# Designing a minibinder for phosphopantetheine adenylyltransferase

An exposed beta-strand edge poses two chemical problems at once. Its backbone needs hydrogen-bond partners in the proper register, while the side chains around it need a surface that matches their shape and polarity. At this site on phosphopantetheine adenylyltransferase from Pseudomonadota, the strand lies between helices that mix greasy methionines with charged arginines and lysines. A binder has to cover the former without stranding the latter away from water.

Target sequence: MTNKAIYPGTFDPLTNGHLDLVTRAAKMFDVVVLAIAASPSKRPLFDLNERVALATQVTAHLPNVKVTGFSDLMADFARQQQANILIRGVRAMTDVDYEMPLAKMNRHLMPALETVFMLPAEAWSYISSTLVKEVALHGGDVDHFLPAPIAKEVRARLHP

Starting minibinder, 63 residues: DSIEKILDYALSIADKLDFKDDFILVFYLRDEDGGDYLAYVINENKKLIIIIIKDDKVYIFYF

In silico complex, binder last:
């Protein structure tokens, strides 16, 4: 049985916390789909194709990581991918309780799908795409929190 | 028993990671009788602890 995991998110942008999690997931599972949600209602900084391209570039060294975009309900996409593992990144142990209603709903919709929560390394535990974008918009240096190609694109987009 | 099987699964996943690194995983799984459980896999300072919460009981294993 192949363990195929989906790691869904907007990834706008993908941070070093996301890269840390997907790198560890690649060691744990046979295939990891880094699934980038279109999320048009969130008005992302980068369009879907840009996010897929950037994520593909920074995960190229991980041969069992596949990057793909999706716009369907996450559960329908997971079924289409024949995935049996859903990865959820959380920042603290207490976030698991907050996430449990969604995990129970997903279990109901897809009984074969199990959920794994992963915490990033302590160095990345306090960052999010939203925080990074806000800091960069106000001229703060965010290079430490982002893979280098992504940091370059964030600066270019926000301060052309 | 079912706790032993849960522990074995959690260990099989943890063995794929480098124990020099700190990591925390939380598995939300279903056992053979259809009951849900949580398994926490915590490696800190090269010390692995596995906590299983099932049927309102807590099981703790130190390695």
């Amino acid at each position: 049985m192949t363990n195929k995991a989906i790691y869904p998110g907007t990834f706008d942008p993908l941070t070093n916390g996301h890269l840390d999690l997907v790198t560890r997931a690649a060691k744990m599972f046979d295939v990891v789909v880094l699934a980038i949600a279109a999320s048009p209602s969130k008005r992302p900084l980068f369009d879907l194709n840009e996010r897929v391209a950037l994520a593909t570039q920074v995960t190229a060294h991980l041969p069992n990581v596949k990057v793909t975009g999706f716009s369907d309900l996450m559960a329908d996409f997971a079924r289409q991918q024949q995935a049996n593992i859903l990865i959820r990144g959380v920042r603290a142990m207490t976030d698991v309780d907050y996430e449990m209603p969604l995990a129970k709903m997903n279990r109901h919709l897809m009984p074969a799908l199990e959920t794994v929560f992963m915490l990033p390394a302590e160095a990345w535990s306090y960052i999010s795409s939203t925080l990074v974008k806000e800091v960069a918009l106000h001229g703060g240096d965010v290079d430490h929190f982002l893979p280098a190609p992504i940091a370059k694109e964030v600066r270019a987009r926000l301060h052309p | 028993d079912s706790i032993e099987k849960i522990l074995d699964y959690a260990l099989s996943i943890a063995d794929k990671l480098d124990f020099k690194d700190d990591f925390i995983l939380v598995f939300y799984l279903r056992d053979e009788d259809g009951g849900d459980y949580l398994a926490y896999v915590i490696n800190e300072n090269k010390k692995l602890i596995i906590i299983i919460i099932k049927d309102d009981k807590v099981y703790i294993f130190y390695f």

All the structures and binding changes described here are a computational model's predictions, and none is an experimental observation.

In the starting design, the binder's first strand runs alongside the target's. Binder I24, V26 and Y28 make backbone hydrogen bonds with target L119, F117 and T115, respectively. The binder's first helix and the following loop rest against target M28, while its second strand reaches target M93 and R107. Each candidate is made from the best design so far, called the parent, and judged against it.

Candidate 1. V26L is disfavored by the calculation, so the parent stays. The valine, in the binder's first strand, touches target V96 and F117 while pairing its backbone with F117. Leucine is longer and lacks the beta-branching that suits a strand, either of which could matter. The model cannot place this candidate reliably, so its contacts offer no confirmation.

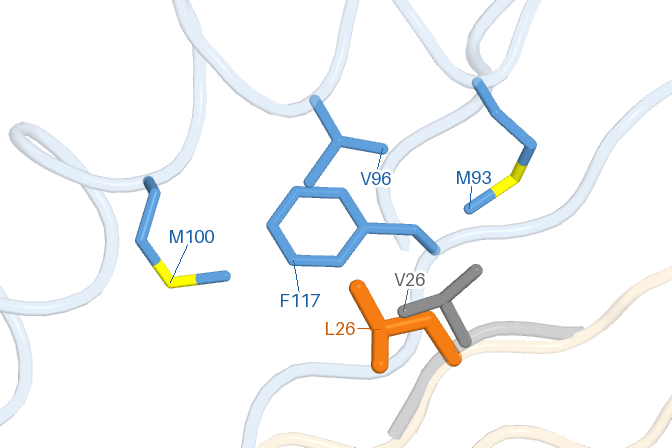
V26L near target M93, V96, M100 and F117, with the old side chain in gray, the new one in orange and target residues in blue. Throughout, dashed lines are the polar contacts of just the one model drawn; the text goes by what most predictions agree on, which may be fewer bonds.

Candidate 2. L29S is predicted to strengthen binding greatly, and this becomes the parent. Both side chains meet target E114 from the first strand, but a small hydroxyl is probably a better neighbor for a carboxylate than a bulky hydrocarbon is. It may also make room: binder Y9 now touches and hydrogen-bonds to E114. Nearby, binder Y28 gains packing against target R107.

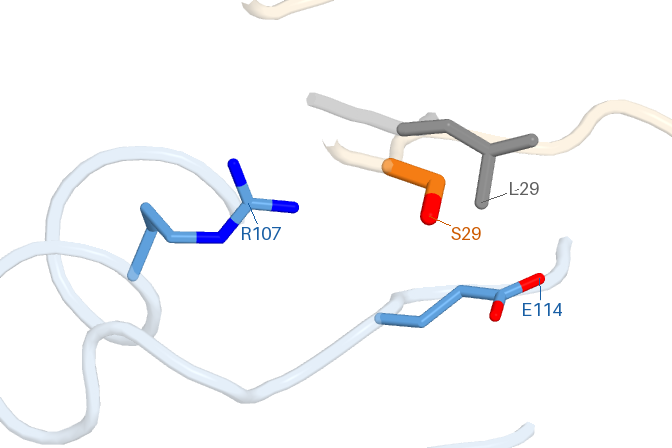
L29S with target R107 and E114.

Candidate 3. D21E leaves predicted binding about the same and is not kept. Neither acid holds a steady contact with the target from this binder loop, so lengthening the side chain by one carbon appears to matter little.

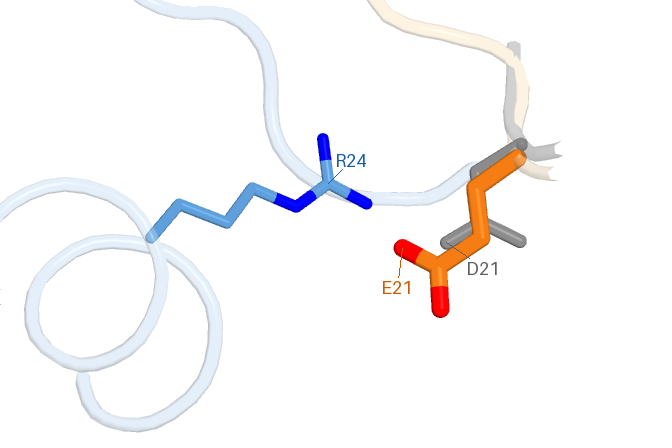
D21E with target R24.

Candidate 4. I13P is strongly disfavored by the calculation. Proline still touches target M28, as isoleucine does, but binder K16 loses its hydrogen bond to the M28 backbone. Proline has no amide hydrogen to donate within a helix, so it plausibly distorts the turn that positions K16.

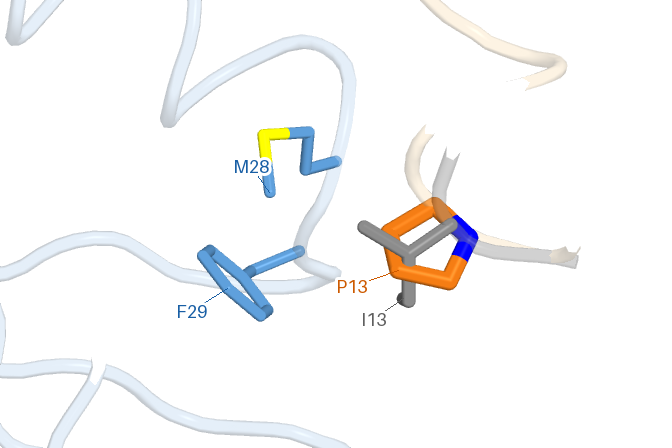
I13P beside target M28 and F29.

Candidate 5. L17F is predicted to weaken binding considerably. The loop leucine lies against target R24, K27 and M28. Phenylalanine keeps R24 and M28 but loses K27, while binder F27 comes into contact with M28. The rigid ring may force a rearrangement that fits this target helix less well.

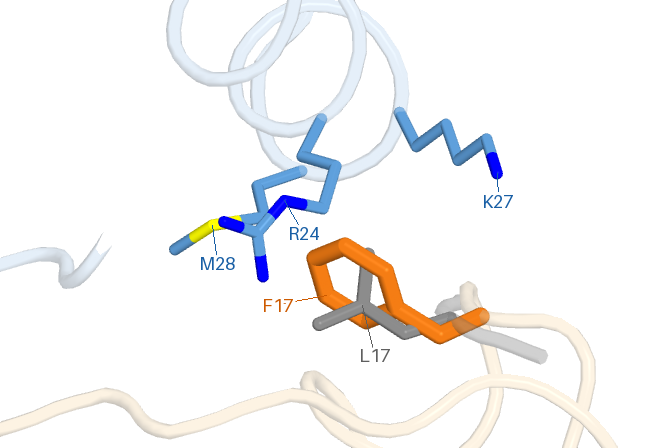
L17F among target R24, K27 and M28.

Candidate 6. I13L is roughly neutral in the calculation, and the parent is unchanged. From the binder's helix, leucine keeps the contact with target M28 and also reaches target F29. Simply touching another residue evidently need not bring a gain.

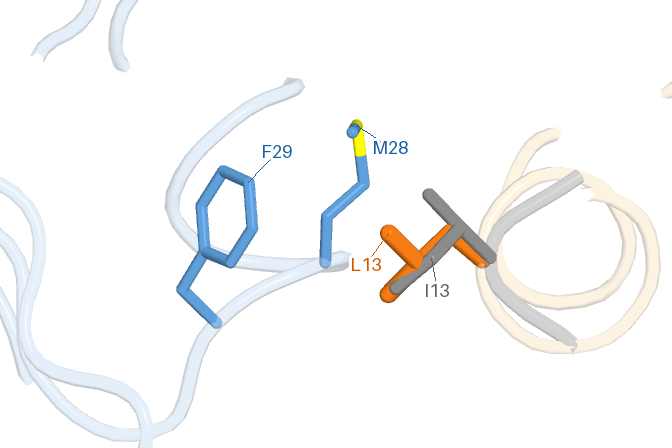
I13L beside target M28 and F29.

Candidate 7. V26S is predicted to weaken binding sharply. In the current parent, this valine sits against target M93, V96 and F117, and with serine the model finds no dependable binding arrangement. A hydroxyl would be a poor match for that nonpolar patch. Together with the leucine result, this suggests that both greasiness and shape count here.

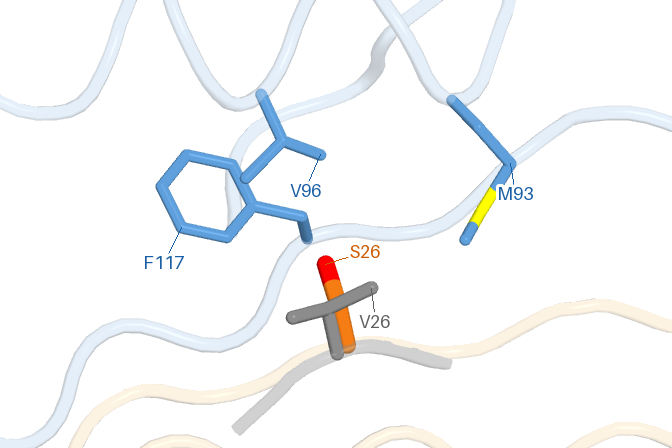
V26S laid onto the parent's pose, with target M93, V96 and F117.

Candidate 8. D36Q is heavily disfavored by the calculation. The aspartate, on the binder's second strand, forms a salt bridge with target R107. Glutamine can hydrogen-bond but carries no charge, so losing that pairing is a likely cause, although the candidate's placement is too uncertain to tell.

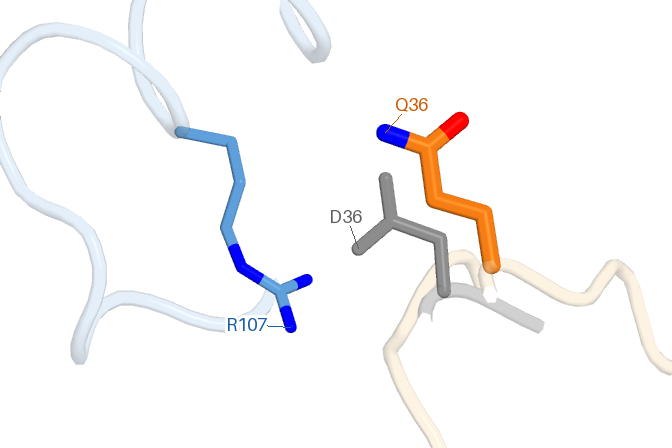
D36Q with target R107.

Candidate 9. A14V makes little difference to predicted binding and is set aside. This position in the binder's helix has no lasting contact with the target as either alanine or valine, so the added bulk seems tolerated without being useful.

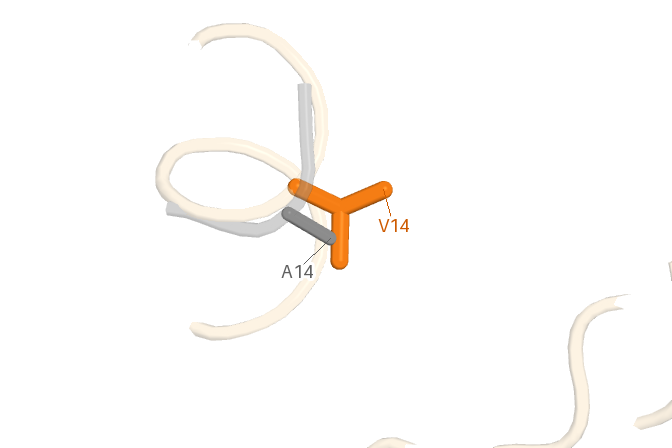
A14V, with no target residue close enough to be drawn.

Candidate 10. F27Y is predicted to weaken binding by a wide margin. The binder's phenylalanine rests on target V116 from the middle of the paired strand. Tyrosine adds only a hydroxyl, which may be crowded or cut off from water there. That remains a guess, since the candidate yields no trustworthy model of the complex.

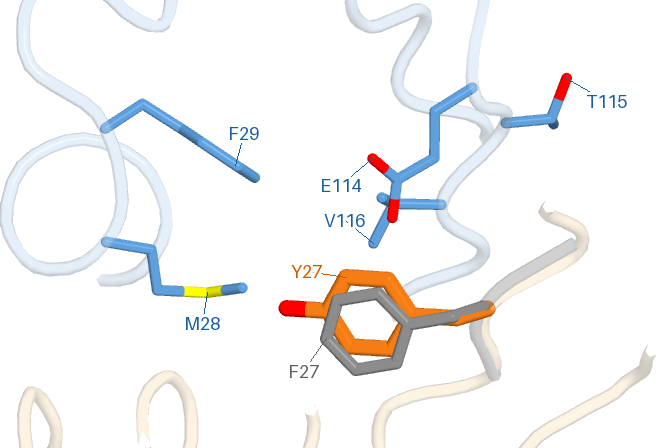
F27Y near target M28, F29, E114, T115 and V116.

Candidate 11. I13F is favored by the calculation and joins L29S in the parent. Where isoleucine contacts only target M28, phenylalanine contacts both M28 and F29. Leucine reaches the same pair without benefit, so the gain probably comes from the ring itself, whose broad face suits methionine and aromatic neighbors.

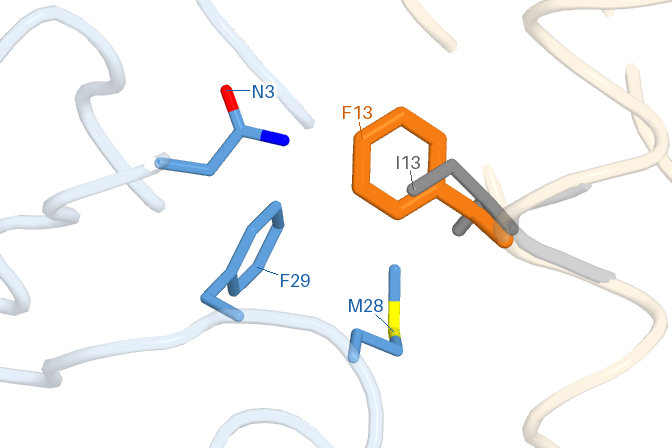
I13F with target N3, M28 and F29.

Candidate 12. L25A is strongly disfavored by the calculation. The first-strand leucine spans target M28 and M118, whereas alanine only grazes these and the nearby V116 and F117. Binder V26 also loses touch with target V96, and binder S29 loses a hydrogen bond it makes to target E114 in the parent. Removing this bulk seems to loosen the fit along the strand.

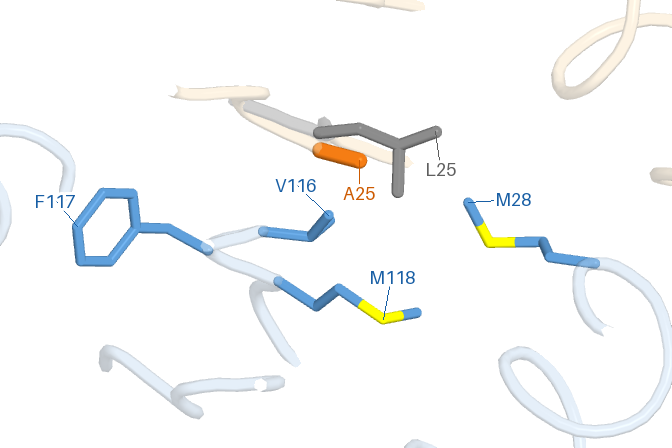
L25A with target M28, V116, F117 and M118.

Candidate 13. R30I is predicted to weaken binding substantially. The binder's arginine lies close to target R107, so the edit removes a potential repulsion between positive charges. Isoleucine still touches R107, but the hydrogen bond from R107 to the backbone of binder Y28 disappears. Preserving the local geometry may be worth more than relieving the like charges.

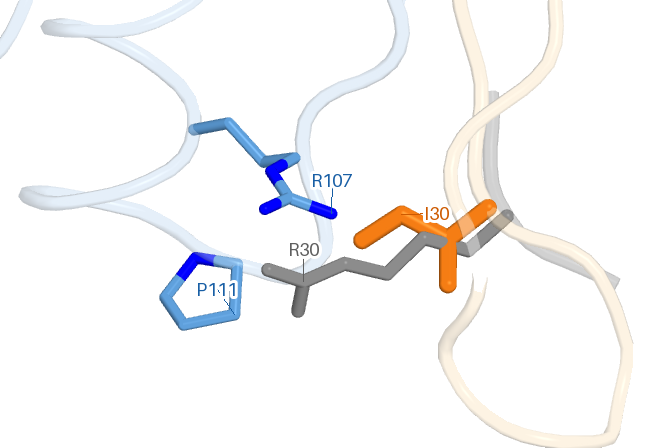
R30I near target R107 and P111.

Candidate 14. Y9R is predicted to strengthen binding and is carried forward with I13F and L29S. In the binder's helix, tyrosine leans on target E114 and hydrogen-bonds to it. Arginine replaces those contacts with a salt bridge, and its full positive charge probably complements the carboxylate better than a neutral hydroxyl does.

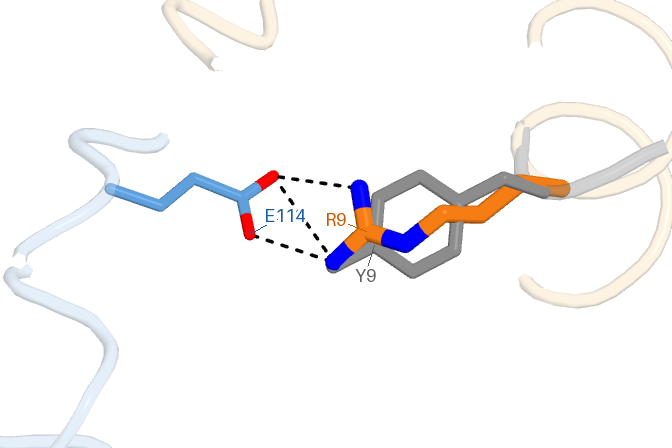
Y9R with target E114.

Candidate 15. F13P is sharply disfavored by the calculation. Proline retains target M28 but gives up the ring's contact with target F29, and binder K16 again loses its hydrogen bond to the M28 backbone. The repeat in a different parent supports the idea that this position needs regular helical geometry.

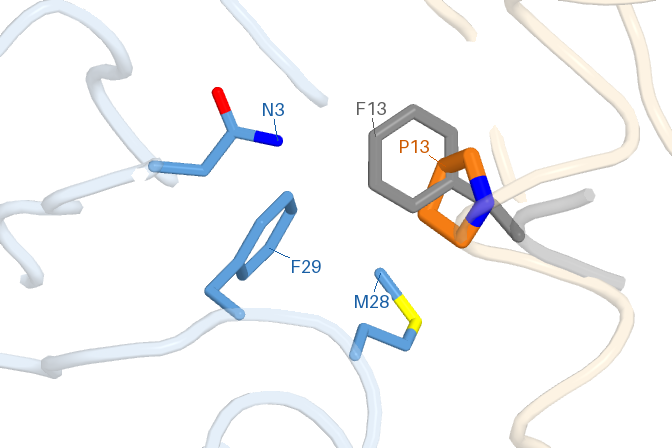
F13P with target N3, M28 and F29.

Candidate 16. D21E, now tried on the updated parent, leaves predicted binding essentially unchanged and is not adopted. This time glutamate forms a salt bridge with target R24, where aspartate has no steady partner. The cost of ordering a flexible loop side chain and displacing its water may cancel the attraction.

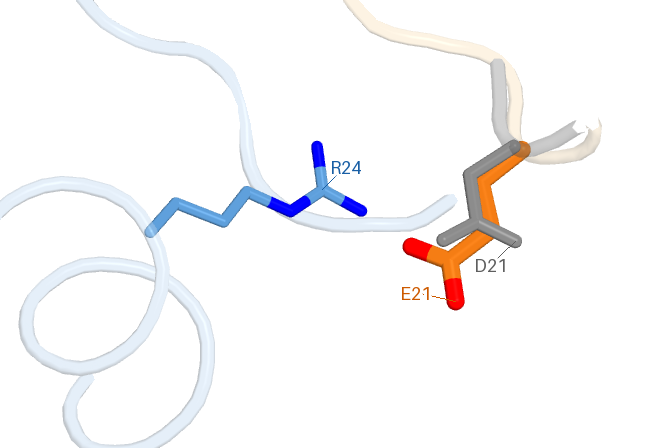
D21E alongside target R24.

Candidate 17. Y28F is predicted to weaken binding. Either ring lies against target M100, A103, K104, R107 and T115, and the binder's backbone hydrogen bonds to R107 and T115 both survive. The contacts do not explain why the hydroxyl is preferred.

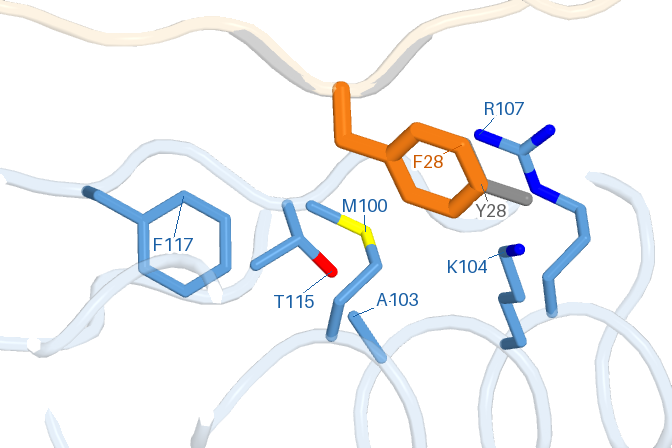
Y28F among target M100, A103, K104, R107, T115 and F117.

Candidate 18. F27P is heavily disfavored by the calculation. The ring that covers target V116 is gone, and the model no longer settles on a credible placement. Proline also removes a backbone hydrogen-bond donor, so it likely disturbs the binder's sheet as well as its packing.

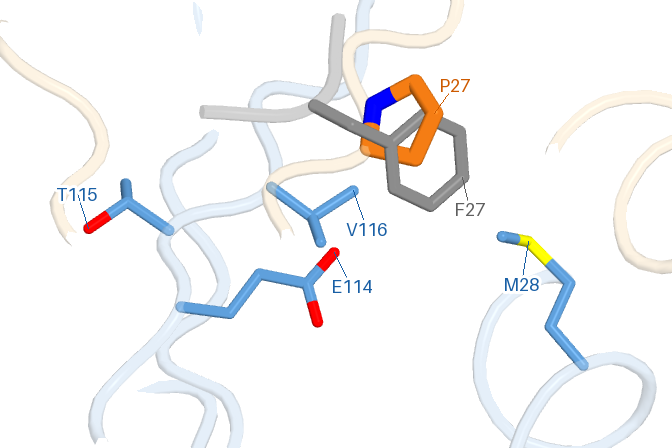
F27P laid onto the parent's pose, with target M28, E114, T115 and V116.

Candidate 19. F13W is predicted to weaken binding, and the parent stands. Tryptophan keeps target M28 and F29 and extends to target N3. However, binder K16 loses both its contact with target K27 and its hydrogen bond to the M28 backbone. The larger ring may nudge the binder's helix out of place.

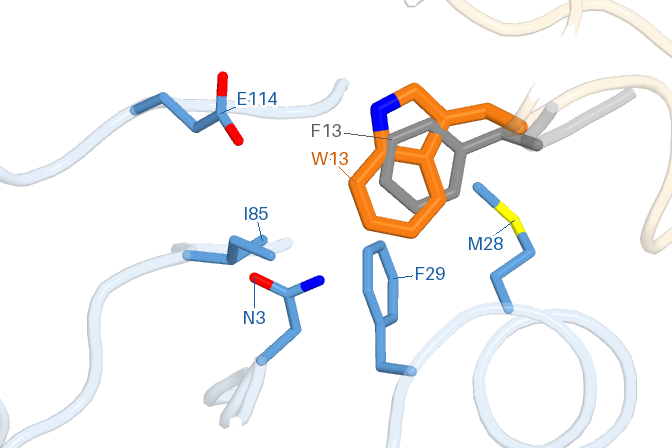
F13W near target N3, M28, F29, I85 and E114.

The best design is candidate 14, which carries Y9R+I13F+L29S. The calculation favors it strongly over the start and models its interface with confidence.

Final sequence: DSIEKILDRALSFADKLDFKDDFILVFYSRDEDGGDYLAYVINENKKLIIIIIKDDKVYIFYF

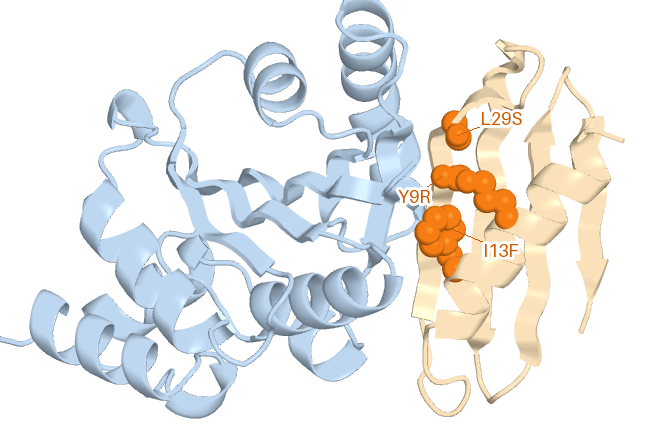
The final complex, with the target in pale blue, the binder in pale orange and the side chains changed by Y9R+I13F+L29S as orange spheres.

Against this target, the predictions favor a binder strand that pairs with target T115, F117 and L119 through positions 28, 26 and 24, and whose side chains fit closely. That means a full-sized leucine at 25 for target M28 and M118, a compact valine at 26 for target V96 and F117, phenylalanine at 27 over target V116, and tyrosine at 28 against the target helix running from M100 to R107. Beside the strand, they favor covering target M28 with phenylalanine at 13 and leucine at 17, while binder K16 holds its hydrogen bond to the target backbone.

Among the charged residues, target E114 is best served in the model by a small polar side chain at binder position 29 and a positive one at 9. Target R107 is best served by an acid at 36, with binder R30 left in place. The predictions argue against proline in the contacting helix or strand, against shrinking or adding hydroxyls to positions 25 to 27 in the ways tried, and against oversized replacements such as tryptophan at 13, phenylalanine at 17 or leucine at 26. They favor a new contact when its chemistry suits the target and the neighboring backbone hydrogen bonds stay intact, though even then a gain is not assured.